# Mutating a minibinder against ribosomal protein bS6

The target was the small ribosomal subunit protein bS6 from *Endomicrobium trichonymphae*.

Target sequence: MNYESTFIISPEAPIEKVEELTAKAVKIIEDLKGTFKTAQQLGKKRFAYPINKLREGSYVYIEFSGNGETVNALENFFKFNDLIVRFLTVKVEKKRVVAKMVAKAEPQAAMPQAANTAVTEVR

Starting binder sequence: GSSEYEMTLEVTFKDSKKAYIFAFMVLLEMLPEPDVEVYVEEDDNNTIVIIRLKDKEDFDDIVEHYEEEGYDVRVVDDEDDQ

This is the structural model for those sequences.
Amino acid sequence: MNYESTFIISPEAPIEKVEELTAKAVKIIEDLKGTFKTAQQLGKKRFAYPINKLREGSYVYIEFSGNGETVNALENFFKFNDLIVRFLTVKVEKKRVVAKMVAKAEPQAAMPQAANTAVTEVR
Amino acid sequence: GSSEYEMTLEVTFKDSKKAYIFAFMVLLEMLPEPDVEVYVEEDDNNTIVIIRLKDKEDFDDIVEHYEEEGYDVRVVDDEDDQ
Repeated sequence: MNYESTFIISPEAPIEKVEELTAKAVKIIEDLKGTFKTAQQLGKKRFAYPINKLREGSYVYIEFSGNGETVNALENFFKFNDLIVRFLTVKVEKKRVVAKMVAKAEPQAAMPQAANTAVTEVR
Repeated sequence: GSSEYEMTLEVTFKDSKKAYIFAFMVLLEMLPEPDVEVYVEEDDNNTIVIIRLKDKEDFDDIVEHYEEEGYDVRVVDDEDDQ
């Protein structure tokens, strides 16, 4: 199964720490028999809104394959790290022809329950 | 919704992967705001991320923010009424 994970690192983290956190994320993926595909440091970006009184943060994007154990370990790493402000991991649907994502704030369920093409939010 | 206070901006990408990454970044930044909707639509040559805000004084700042970051932003206004 293919996943995409995006996470935001505190702007107070030096670039060496950003690189370290990215490398740790990749190592977790590989240690749980996932396959790292690519990581992109999208750079320090100003937020459209302040997040936790922060006005900017460093965005990292990772593509990988794995399973639920891989995702759980990665998300636990994010949750335990004070330098990570927010994260989102979604399952990538391979190539469904009519896969237009229309996210409406209609509360059909509190959590994604069976959406095959929907964005999965991490809470 | 049903409100005319919907403010819509469209961000256009030639690469659908970049569009989905952008959409996730918007969701990450705006998750505490319950009245934000993000859609992704594709046409023949472009992928468009559609962001709808219900009623925010910050809309102009958000548009300028993404324009300053170099995105191809278009504000969608309904001029049929008023």

All structures and mutational effects described here were computed by structure prediction, and none was measured.

## Trial 1: methionine in place of Leu31, asparagine in place of Asp35, histidine in place of Asp61

Predicted affinity was much higher, and the triple mutant became the parent sequence. In the binder's second helix, His61 hydrogen-bonded to the backbone of target Ala48 and lay against target Tyr49, where aspartate had made no stable contact. Met31, in a binder loop, rested against target Arg86, which leucine had only grazed. Position 35 stayed clear of the target. Either new interaction could have helped, but neither was tested alone.

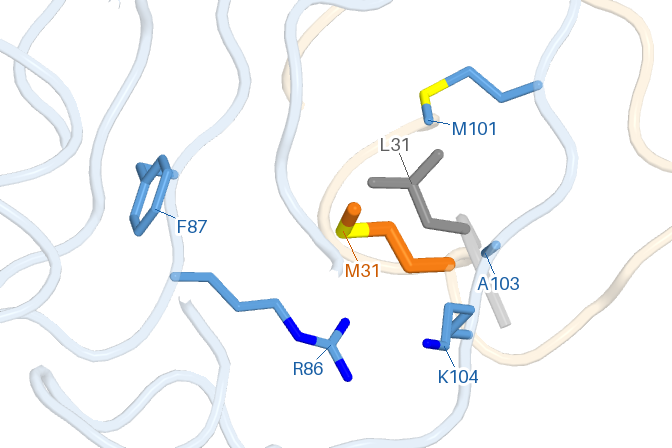
Methionine (orange) in place of Leu31 (gray) near target Arg86, Phe87 and Met101 (blue), with the old binder superimposed on the new pose. Dashes in these pictures mark polar contacts in a single prediction; the text follows the consensus of the predictions, so the two can differ.

## Trial 2: glutamate in place of Met25

The mutation lowered predicted affinity and was discarded. Like methionine, Glu25 in the binder's first helix lay against target Lys45 and Tyr59, but it formed no salt bridge with the lysine. A partly buried, unpaired carboxylate probably suited this patch less well than a nonpolar chain. Binder His65 also lost its contacts with target Phe47 and the Ala48 backbone.

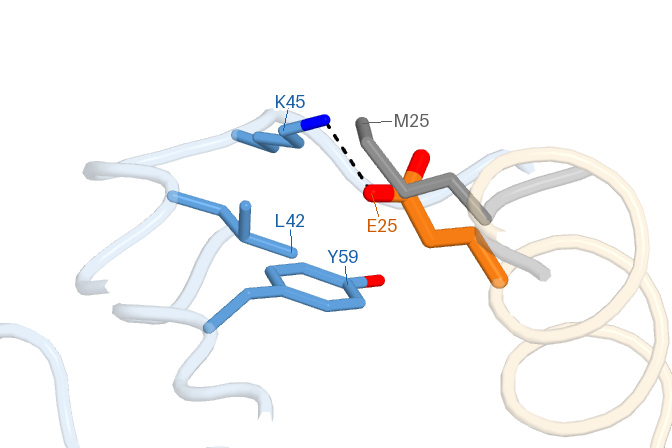
Glutamate in place of Met25, with target Leu42, Lys45 and Tyr59.

## Trial 3: tyrosine in place of Pro32, alanine in place of Glu37, isoleucine in place of Val40

This combination also gave lower predicted affinity and was not retained. Tyr32, in a binder loop, gained contact with target Arg86 and a hydrogen bond to the backbone of target Asn116, while Ala37 and Ile40, in the second strand, only brushed the target. Elsewhere, binder Ile21 left target Leu42, and binder His65 lost its hold on target Phe47 and the Ala48 backbone. These losses may have outweighed the gains.

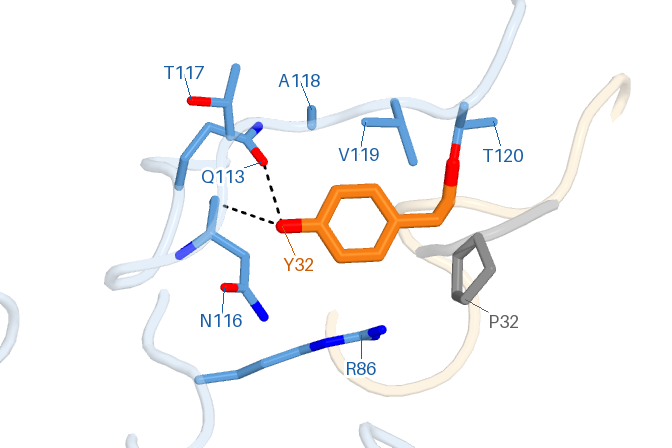
Tyrosine in place of Pro32 near target Arg86 and Asn116, with the old binder superimposed on the new pose.

## Trial 4: arginine in place of Glu29, aspartate in place of Glu33

Predicted affinity fell sharply, and the pair was rejected. The binder could no longer be placed reliably, so its new contacts were unknown. In the parent sequence, Glu29 of the first helix lay against target Phe47 and Tyr59 and hydrogen-bonded to Tyr59 and the Ala48 backbone, whereas Glu33 was peripheral. The charge reversal was the likelier cause, since arginine's side chain cannot accept hydrogen bonds as a carboxylate does.

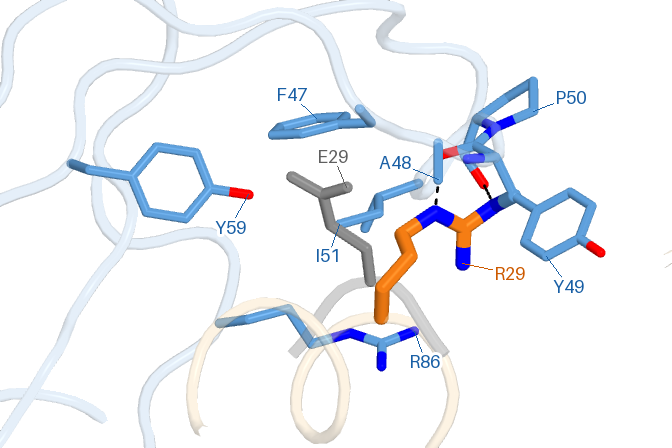
Arginine in place of Glu29, with target residues including Phe47, Ala48 and Tyr59.

## Trial 5: tryptophan in place of Met25, glutamine in place of His65

With these mutations, predicted affinity was far lower, and the parent sequence stood. Again no dependable complex emerged. Binder Met25 had fitted against target Lys45 and Tyr59, and binder His65 had lain along target Arg46, Phe47 and Ala48, hydrogen-bonding to their stretch of backbone. Tryptophan may have been too bulky, glutamine may have been a poor stand-in for the imidazole ring, or both.

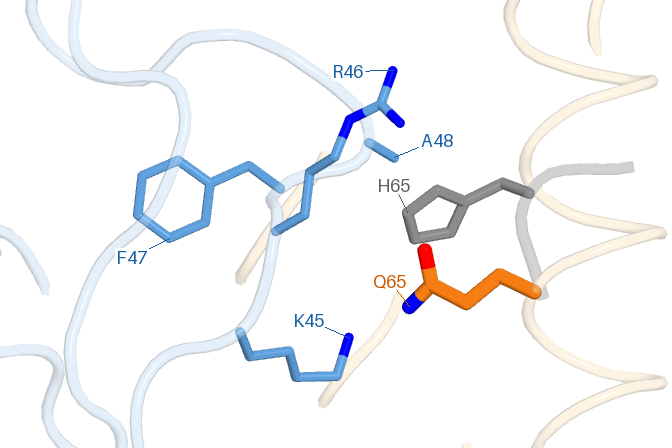
Glutamine in place of His65, with target Lys45, Arg46, Phe47 and Ala48.

## Trial 6: leucine in place of Tyr20, tyrosine in place of Leu27, arginine in place of Glu29

These first-helix mutations greatly lowered predicted affinity and were dropped, having left the binder's position uncertain. Binder Tyr20 had only skimmed target Val97, while Leu27 had made nonpolar contacts with target Leu88 and Met101. Arg29 was shared with trial 4, which strengthened the suspicion against it, although crowding by Tyr27 could also have contributed.

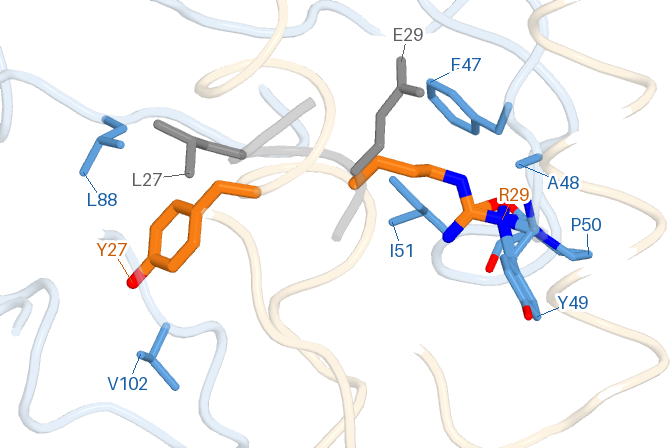
Arginine in place of Glu29 and tyrosine in place of Leu27, with target residues including Phe47, Ala48, Leu88 and Val102.

## Trial 7: tyrosine in place of Phe24

Predicted affinity rose markedly, and Tyr24 entered the parent sequence. Phenylalanine, in the binder's first helix, had rested on target Glu4, Thr6, Tyr61, Leu88 and Val90. Tyrosine kept these contacts, apart from Thr6, and added a hydrogen bond to Glu4. The site seemingly rewarded a ring that covered the nonpolar face of the sheet while offering a hydroxyl to the neighbouring carboxylate.

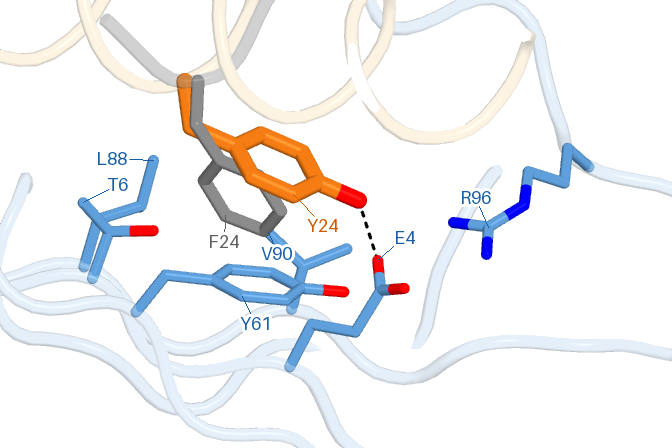
Tyrosine in place of Phe24, with target residues including Glu4, Tyr61, Leu88 and Val90.

## Trial 8: alanine in place of Leu28, lysine in place of Glu68

The double mutant had much lower predicted affinity and was set aside. Leu28, in the binder's first helix, had nestled among target Thr6, Ile8, Arg86, Phe87 and Leu88; alanine kept only the backbone hydrogen bond to Arg86. In the second helix, Lys68 abolished the glutamate's salt bridge with target Arg46. Both the vacated nonpolar site and the charge reversal were plausible causes.

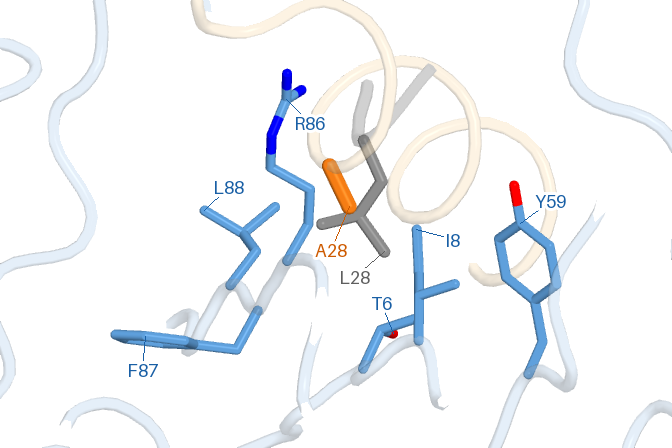
Alanine in place of Leu28, with target residues including Thr6, Ile8, Arg86 and Leu88.

## Trial 9: alanine in place of Glu29, leucine in place of Val38

Predicted affinity was lower, so neither mutation was kept. Binder Ala29 lost the glutamate's hydrogen bonds to target Ala48 and Tyr59, and the binder shifted. Leu38, in its second strand, gained contact with target Met101 and a backbone hydrogen bond with target Val102, but these apparently did not compensate.

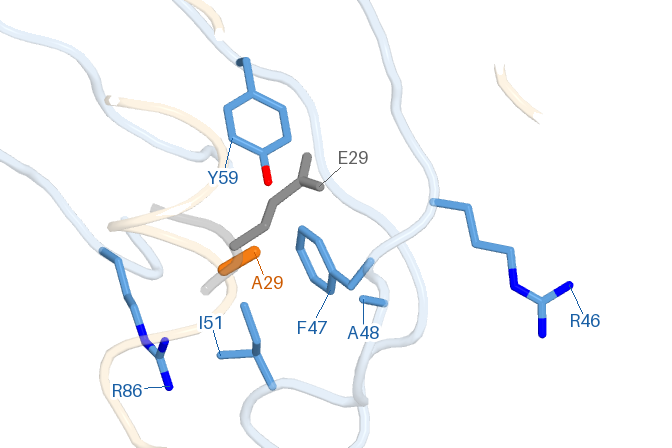
Alanine in place of Glu29, with target residues including Phe47, Ala48 and Tyr59.

## Trial 10: glutamine in place of Tyr24

Glutamine lowered predicted affinity, and tyrosine stayed. Binder Gln24 hydrogen-bonded to target Glu4 and Thr6 and still met Leu88, but it lost the ring's contacts with target Tyr61 and Val90. Hydrogen bonding alone seemed unable to replace the aromatic surface.

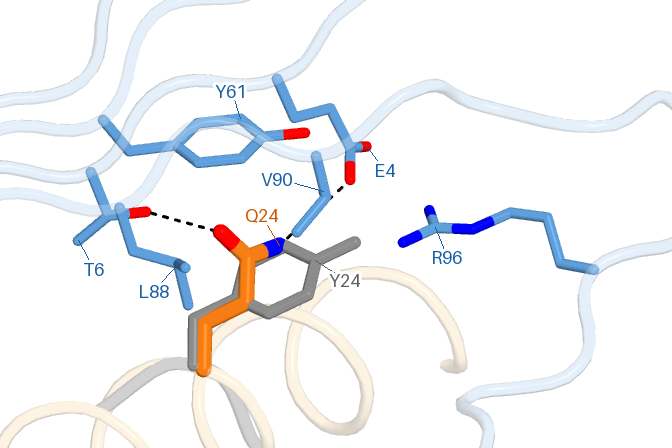
Glutamine in place of Tyr24, with target residues including Glu4, Thr6, Tyr61 and Leu88.

## Trial 11: leucine in place of Glu6

Predicted affinity was essentially unchanged, and the mutation was not adopted. Neither side chain at this binder loop position made lasting contact with the target, consistent with the lack of effect.

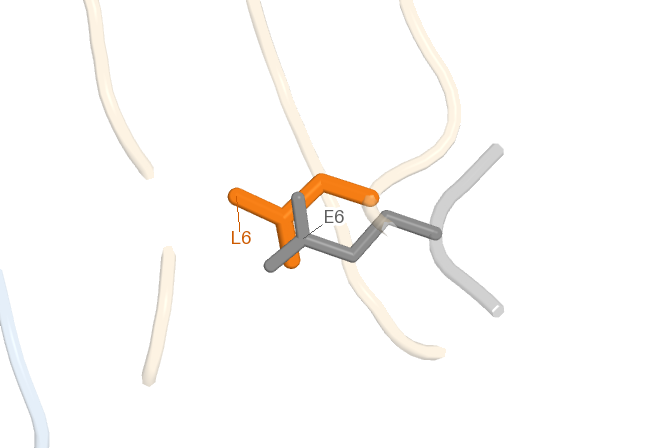
Leucine in place of Glu6, with no target residue near enough to be drawn.

## Trial 12: alanine in place of Tyr39

Removing the ring left predicted affinity about the same, and the parent sequence was retained. Tyr39, in the binder's second strand, had touched target Val98 and Lys100, whereas alanine made no persistent contact. This interaction with the target's C-terminal tail appeared dispensable.

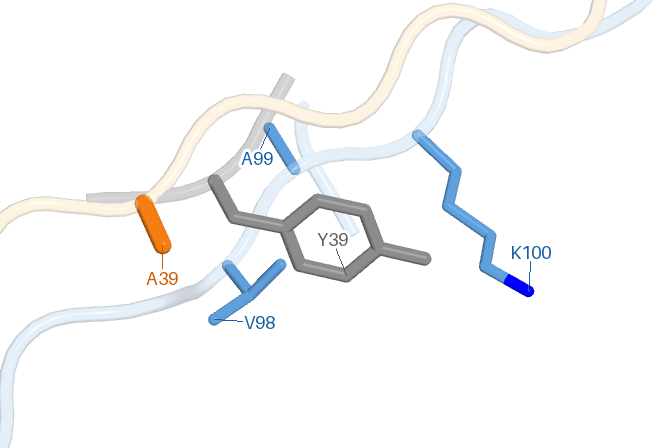
Alanine in place of Tyr39, with target Val98, Ala99 and Lys100.

## Trial 13: leucine in place of Tyr24

Predicted affinity dropped steeply, and leucine was rejected. Binder Leu24 still met target Leu88 and Val90 but reached neither Glu4 nor Tyr61, and new contacts elsewhere with the target's tail did not make up the loss. Leucine lacked both the ring and the hydrogen-bonding group, whereas phenylalanine and glutamine each offered one; tyrosine probably did best by supplying both.

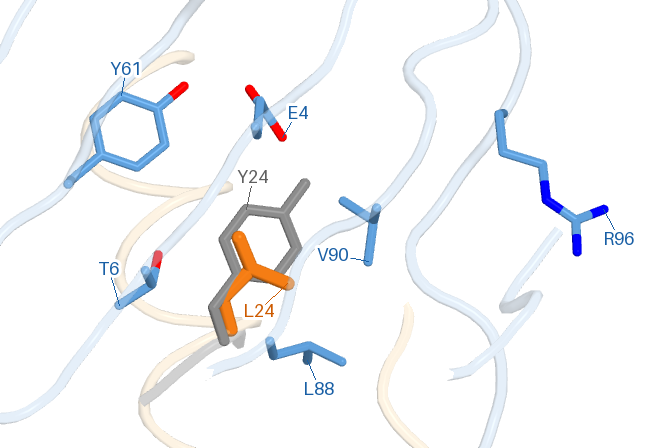
Leucine in place of Tyr24, with target residues including Glu4, Tyr61, Leu88 and Val90.

## Trial 14: arginine in place of Met30, glutamine in place of Glu68, aspartate in place of Glu69

Together these made little difference to predicted affinity and were not carried forward. Arg30, in the binder's first helix, loosened the contact methionine had made with target Tyr49. Gln68 gave up its salt bridge with target Arg46, while Asp69 preserved the neighbouring one. That the bridge at position 68 could be lost so cheaply pointed towards Ala28 as the main problem in trial 8, though lysine is a harsher change than glutamine.

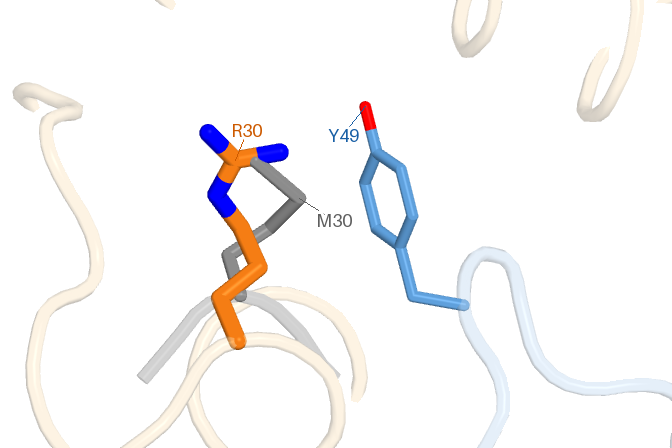
Arginine in place of Met30 beside target Tyr49, with the old binder superimposed on the new pose.

## Trial 15: isoleucine in place of Leu28, methionine in place of Glu41, proline in place of Tyr71

Lower predicted affinity ruled out this variant. Binder Ile28 kept most of leucine's contacts but lost target Phe87; the binder also shifted, and its Ile62 left target Tyr49. Positions 41 and 71 lost only marginal contacts. The β-branched isoleucine may have fitted less well, although Pro71 could equally have disturbed the binder's fold.

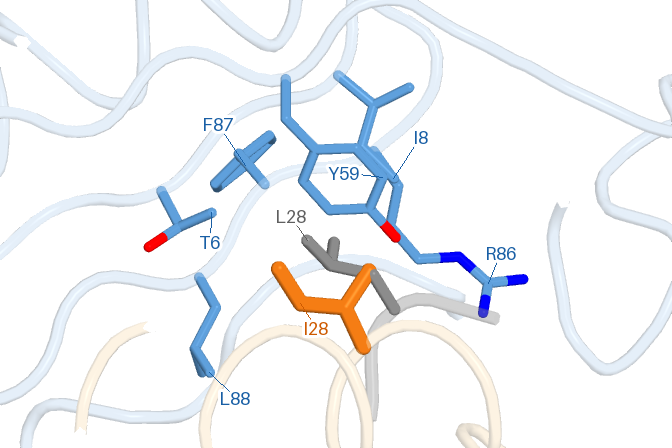
Isoleucine in place of Leu28, with target residues including Thr6, Ile8, Phe87 and Leu88.

## Trial 16: valine in place of Leu27, valine in place of Met31

Predicted affinity held roughly level, and the parent sequence remained. Binder Val27 preserved leucine's contacts with target Leu88 and Met101, while Val31 exchanged methionine's contact with target Leu88 for one with Pro107. Both positions seemed to tolerate a smaller nonpolar side chain.

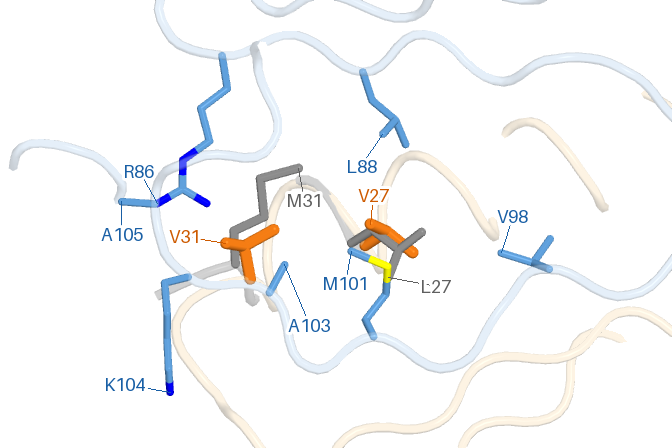
Valine in place of both Met31 and Leu27, with target residues including Arg86, Leu88 and Met101.

## Trial 17: tyrosine in place of Glu29

This single mutation gave far lower predicted affinity and was discarded. Binder Tyr29 lay against target Ala48, Tyr49 and Ile51 and made a backbone hydrogen bond to Arg86, but glutamate's hydrogen bonds to Ala48 and Tyr59 were gone. Binder Asp58 and His61 also lost their interactions with target Tyr49. Together with the arginine and alanine variants, this suggested that the site needed a carboxylate, for which added bulk was no substitute.

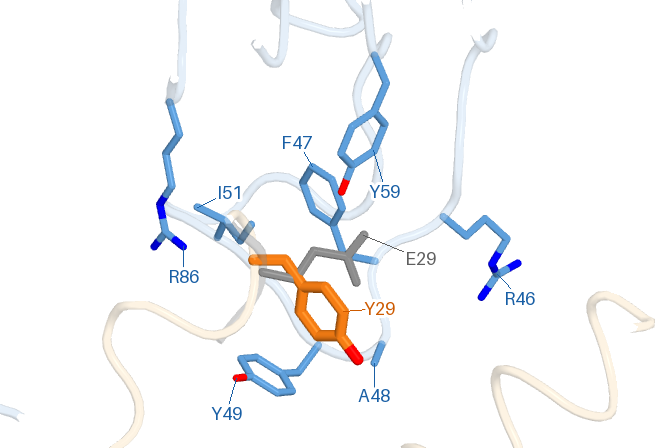
Tyrosine in place of Glu29, with target residues including Ala48, Tyr49, Ile51 and Tyr59.

## Trial 18: phenylalanine in place of Tyr66, arginine in place of Glu69

No appreciable change in predicted affinity followed, and these second-helix mutations were not kept. Binder Phe66 lost a faint contact with target Ala48. Arg69 replaced a salt bridge to target Arg46 with a close approach of like charges, and the binder shifted. The contacts did not readily explain this tolerance, but the salt bridge appeared inessential.

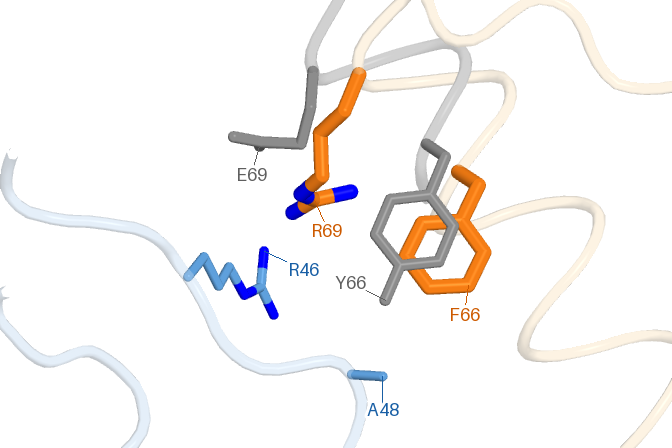
Arginine in place of Glu69 and phenylalanine in place of Tyr66, with target Arg46 and Ala48.

## Trial 19: leucine in place of Met30, aspartate in place of Pro32

Predicted affinity was higher, and both mutations joined the parent sequence. Binder Leu30 maintained methionine's contact with target Tyr49, while Asp32 formed a salt bridge with target Arg86, which proline had simply rested against. Binder Met25 also gained target Leu42, and binder Glu33 gained Tyr49. The new charge pair was a plausible source of the improvement, although it was not tested alone.

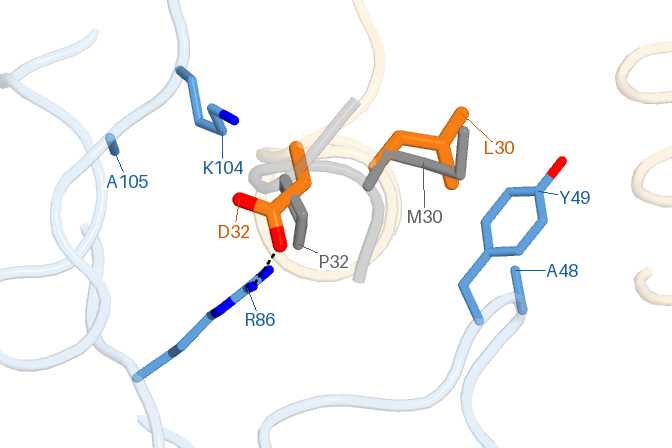
Aspartate in place of Pro32 and leucine in place of Met30, with target residues including Tyr49 and Arg86.

## The final design and the preferences of bS6

The best design came from trial 19 and carried Tyr24, Leu30, Met31, Asp32, Asn35 and His61. Its interface was confidently modelled, and its predicted affinity was far higher than that of the starting binder.

Final binder sequence: GSSEYEMTLEVTFKDSKKAYIFAYMVLLELMDEPNVEVYVEEDDNNTIVIIRLKDKEDFDHIVEHYEEEGYDVRVVDDEDDQ

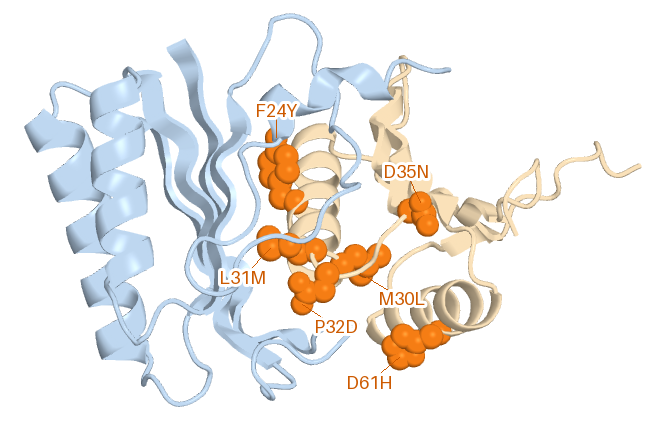
The final complex, with the target in pale blue, the binder in pale orange and side chains differing from the start as orange spheres.

The predictions favored a first helix laid across the target's sheet. The clearest preferences were for tyrosine at binder position 24, covering target Tyr61, Leu88 and Val90 while hydrogen-bonding to Glu4, and glutamate at 29, engaging target Tyr59 and the Ala48 backbone. Methionine was preferred to glutamate at 25, and leucine appeared best at 28, beside target Thr6, Ile8 and Leu88.

On evidence from combined mutations, the predictions also favored binder histidines at 61 and 65 along the target's Arg46 to Tyr49 segment, a nonpolar residue at 30 against target Tyr49, and an acidic residue at 32 facing target Arg86. Salt bridges to target Arg46 and contacts with the target's tail seemed to matter less. The changes to avoid were removing the ring or hydroxyl at binder position 24, placing an acid at 25, shrinking or β-branching the side chain at 28, and giving up the carboxylate at 29.